How does a binder cover exposed leucines and methionines while also satisfying the charged side chains among them? That is the problem posed by this largely helical site on cytochrome b-c1 complex subunit 7 from flowering plants (Mesangiospermae). Our binder is a nanobody, and both chains are numbered sequentially. Every structure here, and every gain, loss or tie, is computed rather than measured.

Target: MASTFSKWLVDPKKNPLAAIHKKSLSARLRNYGLRYDDLHDPMYDLDVKEALNRLPREIVDARIQRLKRAMDLSMKHQYLPEDLQAMQTPFRSYLQEMLALVKRERAEREALGALPLYQRTIP

Starting nanobody, our first working design: QLQLVETGGGLVKPGGSLRLSCVVSGFAGNALLKAWVRQAPGKELEWVSDISSDGEYIYYADSVKGRFTISTDNAKNTLYLQMSSLKPEDTAVYYCARLDLSVDSIPLYWGQGTQVTVSS

Structure prediction before any mutation:
């Protein structure tokens, strides 16, 4: 729910003010060195949790380190230096391809295993 | 309004144990990362430990590794820090912090802190 609503807010096809919102979100993400994909919460989205489990450990570690840096900056009432902010790529994806694969696999499973017998025969 | 309340601090002798709790009241949003941070008198804030929202990724500072354990109870919106083998160097005000992210802001929340004093 939260990730779907957030995606709606930044999608120009679904929200006519999305370009303005995306520009504002991009600035906030750059301030803290965060990427949009970092904002997905595996606690509330099992597909995100599964996708993170499948990604290379170094990518997941980098996500955690970005979150830690953002917390540190915010606690100090600071932003990244401007030259580092300019180097950020807030909308460059590292999660979306794996997330799409996980969702496609779940949809296929549901289409094939909608009957109770499918669920009972898988150990 | 979101509020974080730390409890469980106190005076303890070296080698002792304490369990800190951080309870969230008010609006409980997504917390992508939760942390314990401490500040000794006259010193800079020191990052003690953090845990991801689902508990799968945990970090400890070298100074506390093996002695402290972070955990979360998401059903109760409570973050814990189990401290054992306490040393005088652990004396500080301990704050819990969380990085709550929303479509409109990237706010950090932290509480007023709880004092931990380790002395004979």

What happens if we mutate the binder's leucine 32 to isoleucine in CDR1 and serine 53 to glutamate in CDR2?

Prediction: The pair scores below the start. Leu32 normally rests against target Leu39, Asp41 and Leu67, while Ser53 hydrogen-bonds to that aspartate. Glutamate might repel it, but the variant has no reliable modelled position in which to check.

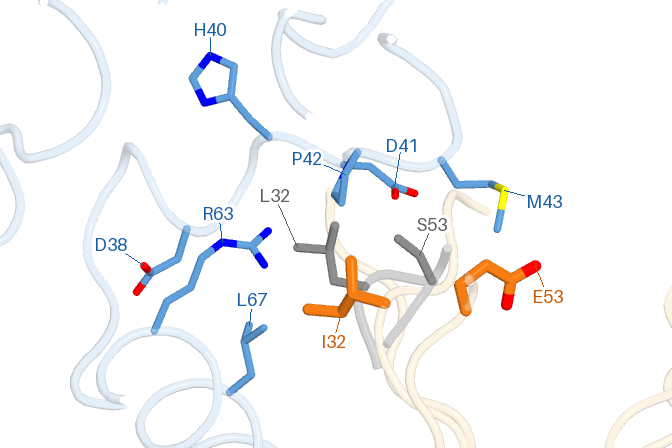
Leucine 32 to isoleucine and serine 53 to glutamate, old side chains gray and new orange, with target residues including Asp41 and Leu67 in blue. In every panel, a dashed line is a polar contact in that particular model; the text goes by what most predictions agree on, which may be fewer bonds.

What about leucine 99 to phenylalanine and leucine 101 to valine, both in CDR3?

Prediction: Predicted affinity rises, and both mutations enter the working design. Phe99 keeps leucine's contacts with target Leu67 and Met71 and adds Leu34, Leu39 and Ala70, suggesting that the ring fills a hydrophobic hollow more fully. Residue 101 shifts from target Leu39 to Asp41. Neither mutation can take the credit alone.

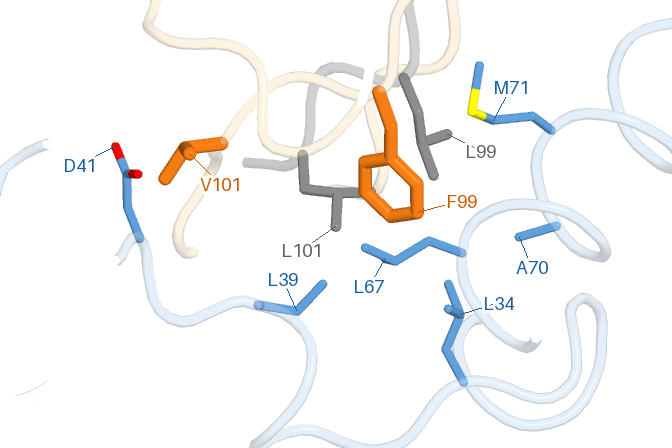
Leucine 99 to phenylalanine and leucine 101 to valine, with target Leu34, Leu39, Asp41 and Met71.

Suppose we change glutamate 56 to aspartate in CDR2 and arginine 98 to alanine in CDR3?

Prediction: This step is predicted to be harmful. Asp56 preserves the salt bridge to target Lys49, and residue 98 only grazes target Met71 either way. Packing shifts around binder Leu108 and Trp110, but the contacts offer no clear explanation.

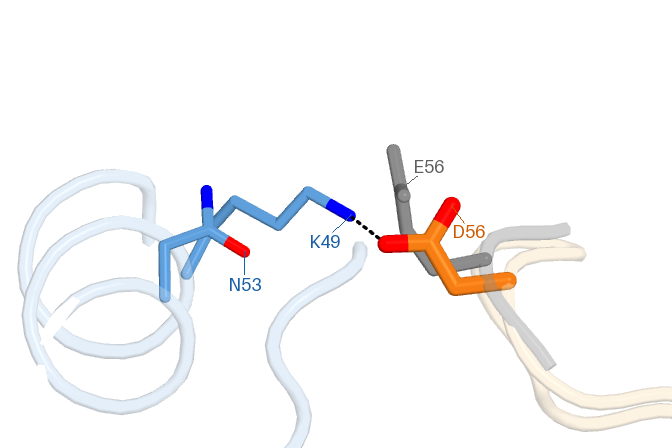
Glutamate 56 to aspartate, with target Lys49 and Asn53.

How do asparagine 30 to arginine in CDR1 and aspartate 54 to glycine in CDR2 fare?

Prediction: They score below the working design. Arg30 adds a salt bridge to target Asp41, but glycine gives up the packing against target Pro42, and binder positions 54 and 56 both lose their bridges to target Lys49. The new charge pair may not repay those losses.

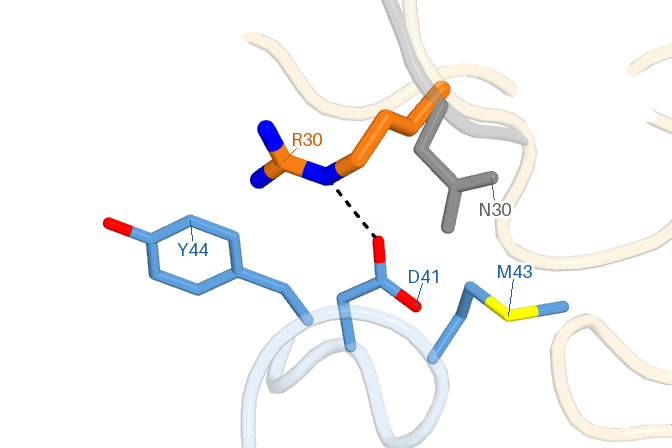
Asparagine 30 to arginine, with target Asp41, Met43 and Tyr44.

What follows from leucine 32 to isoleucine with serine 53 to methionine?

Prediction: Predicted affinity falls. Ile32 trades target Asp41 and Leu67 for His40. Met53 settles against target Met43, which serine only brushes, yet both CDR2 salt bridges to target Lys49 disappear, perhaps because the loop is displaced.

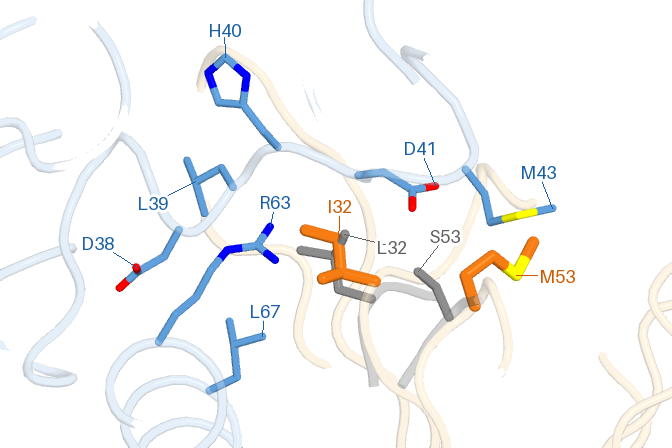
Leucine 32 to isoleucine and serine 53 to methionine, with target Leu39, His40 and Met43.

And leucine 33 to aspartate in CDR1, with aspartate 104 to histidine in CDR3?

Prediction: The variant scores far below the working design and cannot be placed with confidence. Leu33 lies against target Leu67, Lys68 and Met71, where burying a carboxylate is probably costly. Replacing Asp104 also puts a hydrogen bond to target His21 at risk.

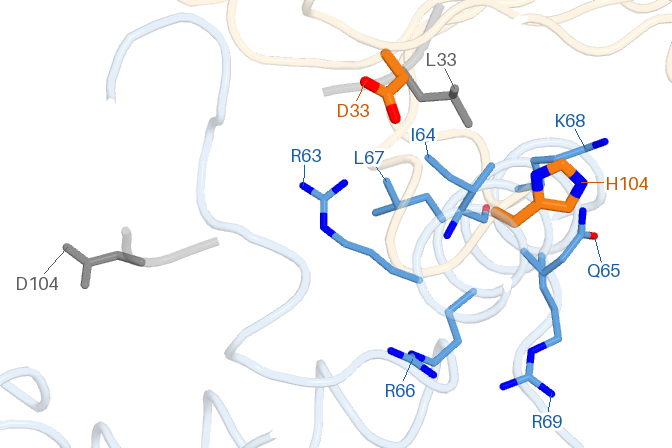
Leucine 33 to aspartate and aspartate 104 to histidine, overlaid on the earlier pose, with target Ile64, Leu67 and Lys68.

What would you expect from leucine 32 to valine and, in CDR3, isoleucine 106 to leucine?

Prediction: Predicted affinity falls steeply, and no dependable arrangement emerges. Valine may be too short to reach target Leu67, while leucine may fit differently where Ile106 meets target Arg28, Leu29, Tyr32 and Leu34. Keeping a side chain hydrophobic does not preserve its shape.

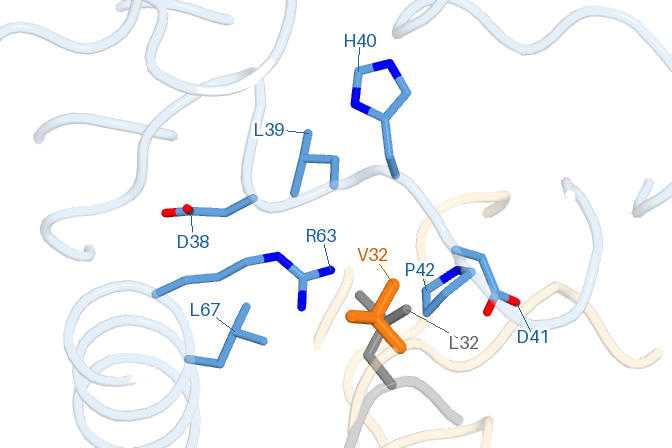
Leucine 32 to valine, with target Leu39, Asp41 and Leu67.

How about leucine 32 to lysine with aspartate 104 to leucine?

Prediction: Together they are predicted to be very harmful. The binding geometry is uncertain, but lysine would bring a charge beside target Leu39 and Leu67, and the Leu104 side chain cannot hydrogen-bond to target His21.

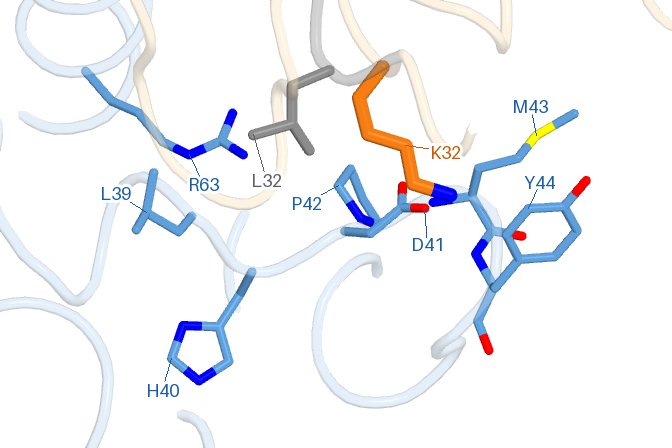
Leucine 32 to lysine, overlaid on the earlier pose, with target Leu39, Asp41 and Arg63.

What if leucine 32 to isoleucine accompanies valine 101 to leucine?

Prediction: This step scores far below the working design, leaving no trustworthy contacts to read. Leu101 merely restores the starting residue in place of a valine touching target Asp41. Suspicion therefore falls on Ile32, which branches closer to the backbone than leucine, though its effect is not isolated.

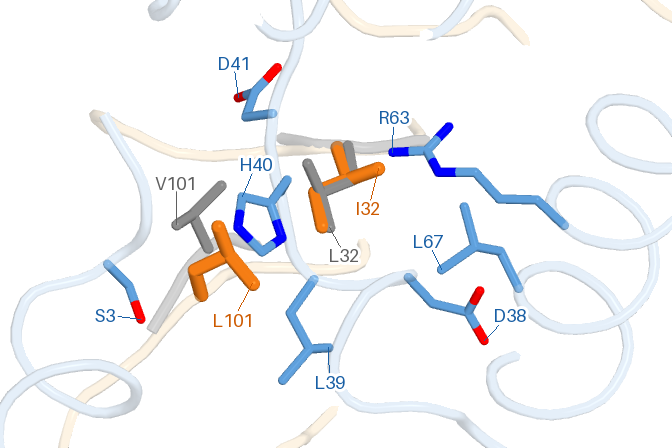
Leucine 32 to isoleucine and valine 101 to leucine, with target Leu39, Asp41 and Leu67.

Where do leucine 32 to tyrosine and aspartate 54 to glutamate take us?

Prediction: Predicted affinity falls sharply, and the complex is left unresolved. Tyrosine may crowd the space by target Leu39 and Leu67, and the longer acid may meet target Lys49 less comfortably.

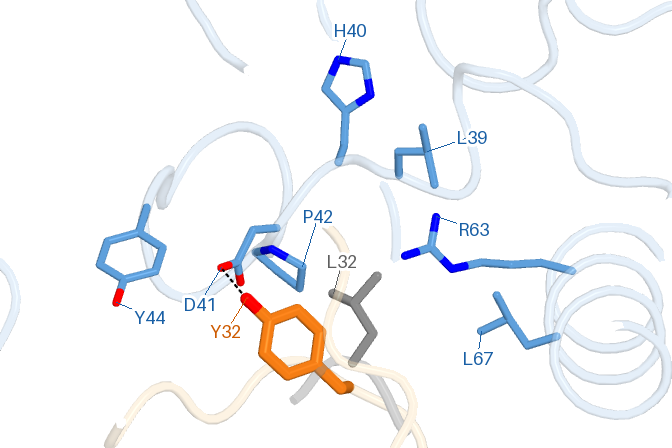
Leucine 32 to tyrosine, with target Leu39, Asp41 and Leu67.

What comes of serine 53 to asparagine and, in CDR3, serine 102 to threonine?

Prediction: The combination is predicted to be harmful. Asn53 gains packing against target Met43, residue 102 swaps a glancing contact with target Leu39 for one with Ser6, and binder Val101 moves from target Asp41 to Leu39. These small shifts leave the loss unexplained.

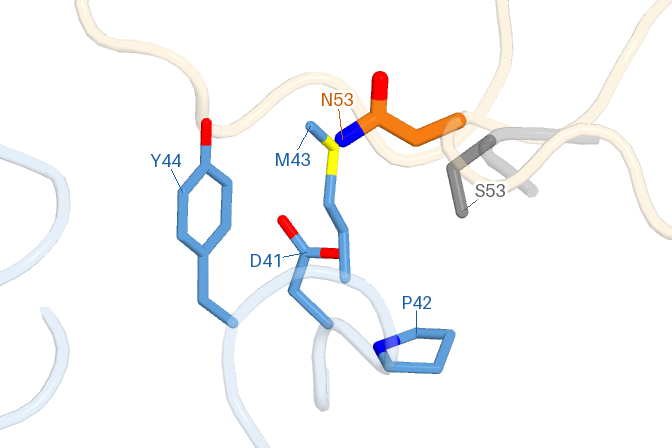
Serine 53 to asparagine, with target Asp41, Pro42, Met43 and Tyr44.

Suppose we pair asparagine 30 to arginine with leucine 32 to isoleucine?

Prediction: The pair scores below the working design. Arg30 again bridges to target Asp41, but Ile32 retains only target Leu39, and binder Leu33 loses target Lys68. Looser CDR1 packing plausibly outweighs the added bridge.

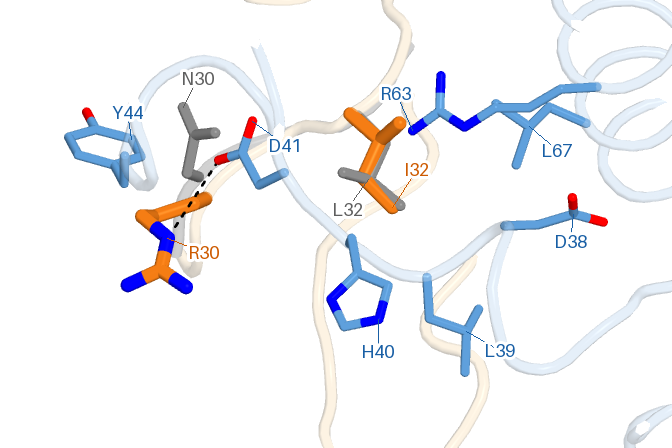
Leucine 32 to isoleucine and asparagine 30 to arginine, with target Leu39, Asp41 and Tyr44.

What do phenylalanine 99 to leucine and proline 107 to asparagine do in CDR3?

Prediction: They are predicted to be harmless, scoring about level, and the working design keeps Phe99 and Pro107. Leu99 gives up target Leu34, Leu39 and Ala70, while residue 107 makes no lasting contact in either form. Binder Val101 and Ile106 move onto target Leu39, which may compensate for the missing ring.

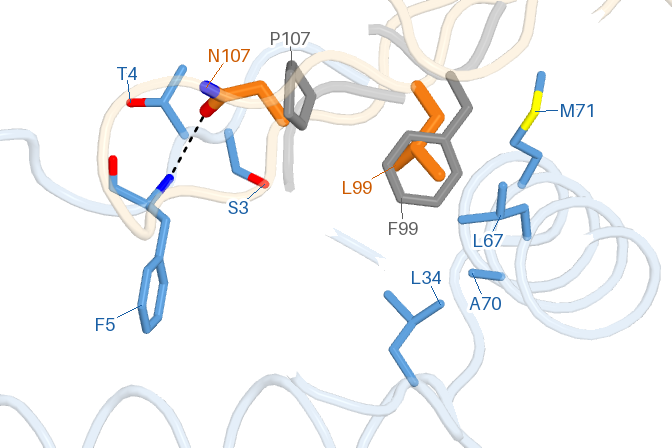
Phenylalanine 99 to leucine and proline 107 to asparagine, with target Leu34, Leu67, Ala70 and Met71.

How does asparagine 30 to arginine fare with isoleucine 106 to phenylalanine?

Prediction: Predicted affinity rises sharply, and both mutations join the working design. Phe106 keeps target Arg28, Leu29, Tyr32 and Leu34, reaches Leu25 and Leu39 as well, and forms a backbone hydrogen bond to Arg28. Arg30 simply lies against target Tyr44, as asparagine does. The contacts point to the ring as the likelier cause, although neither mutation is tested alone.

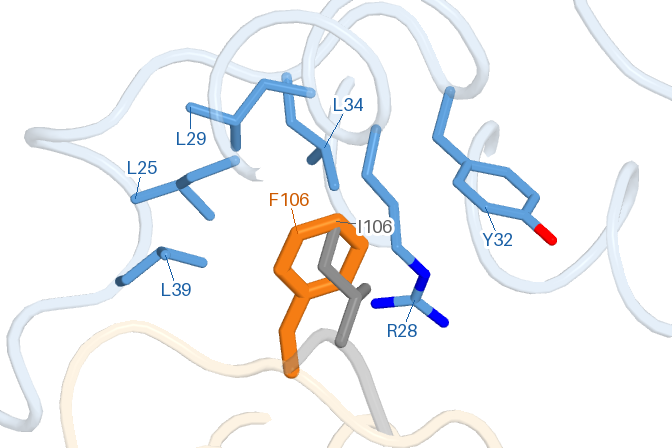
Isoleucine 106 to phenylalanine, with target Leu25, Arg28, Leu29, Tyr32, Leu34 and Leu39.

What about leucine 33 to proline with aspartate 104 to glutamate?

Prediction: This step is predicted to be very harmful, and no convincing placement results. Proline constrains the backbone and may forfeit leucine's packing against target Leu67, Lys68 and Met71. Glutamate could disturb the hydrogen bond that Asp104 now makes to target Tyr36.

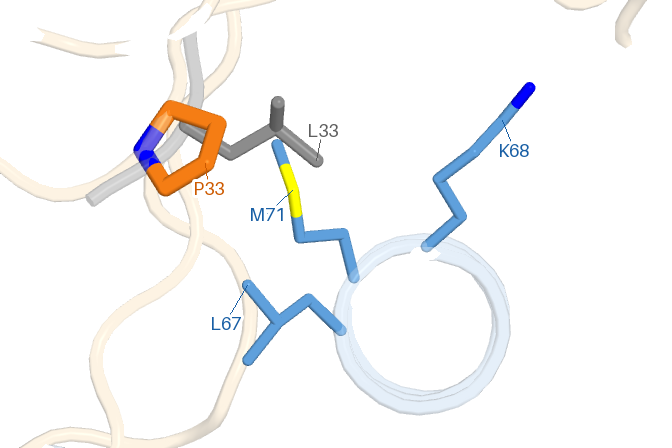
Leucine 33 to proline, overlaid on the earlier pose, with target Leu67, Lys68 and Met71.

And if we change arginine 30 to asparagine and phenylalanine 99 to leucine?

Prediction: The variant scores far below the working design. Residue 30 still touches target Tyr44, but Leu99 again loses target Leu34, Leu39 and Ala70. This time binder framework residues Leu45, Tyr95 and Trp110 also lose contacts along target Ser74 to Lys76. Since Leu99 is tolerated alongside Asn107 and Ile106, the ring's value may depend on its neighbors, or Arg30 may matter more than its contacts suggest.

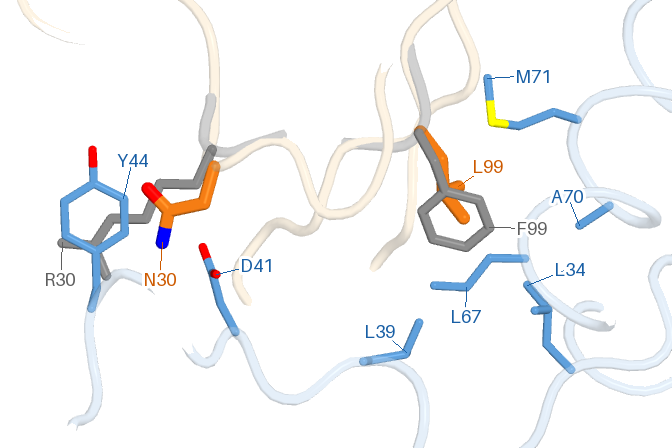
Phenylalanine 99 to leucine and arginine 30 to asparagine, with target Leu34, Leu39, Tyr44 and Ala70.

The best design overall carries Arg30, Phe99, Val101 and Phe106. It scores far above the start and has a confidently predicted interface.

Final nanobody: QLQLVETGGGLVKPGGSLRLSCVVSGFAGRALLKAWVRQAPGKELEWVSDISSDGEYIYYADSVKGRFTISTDNAKNTLYLQMSSLKPEDTAVYYCARFDVSVDSFPLYWGQGTQVTVSS

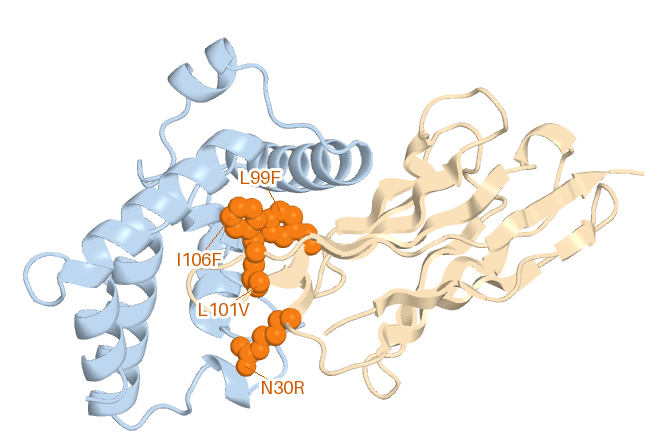
The whole final complex, target pale blue and binder pale orange, with side chains that differ from the start as orange spheres.

So what does this target want? The predictions favor aromatic side chains at binder positions 99 and 106, covering the hydrophobic surface around target Leu34 and Leu39. They favor keeping binder Leu32 and Leu33 against target Leu67, with hydrophobic framework residues around target Met75. Among the binder's polar groups, they favor retaining Asp54 and Glu56 by target Lys49, a small Ser53 by target Asp41, and Asp104 as a hydrogen-bond partner. Binder Asp50, never varied, pairs with target Lys68.

They disfavor reshaping Leu32, putting a charge or proline at position 33, and giving up the bridges to target Lys49. Because every step changes two residues, each of these single-position preferences remains an inference.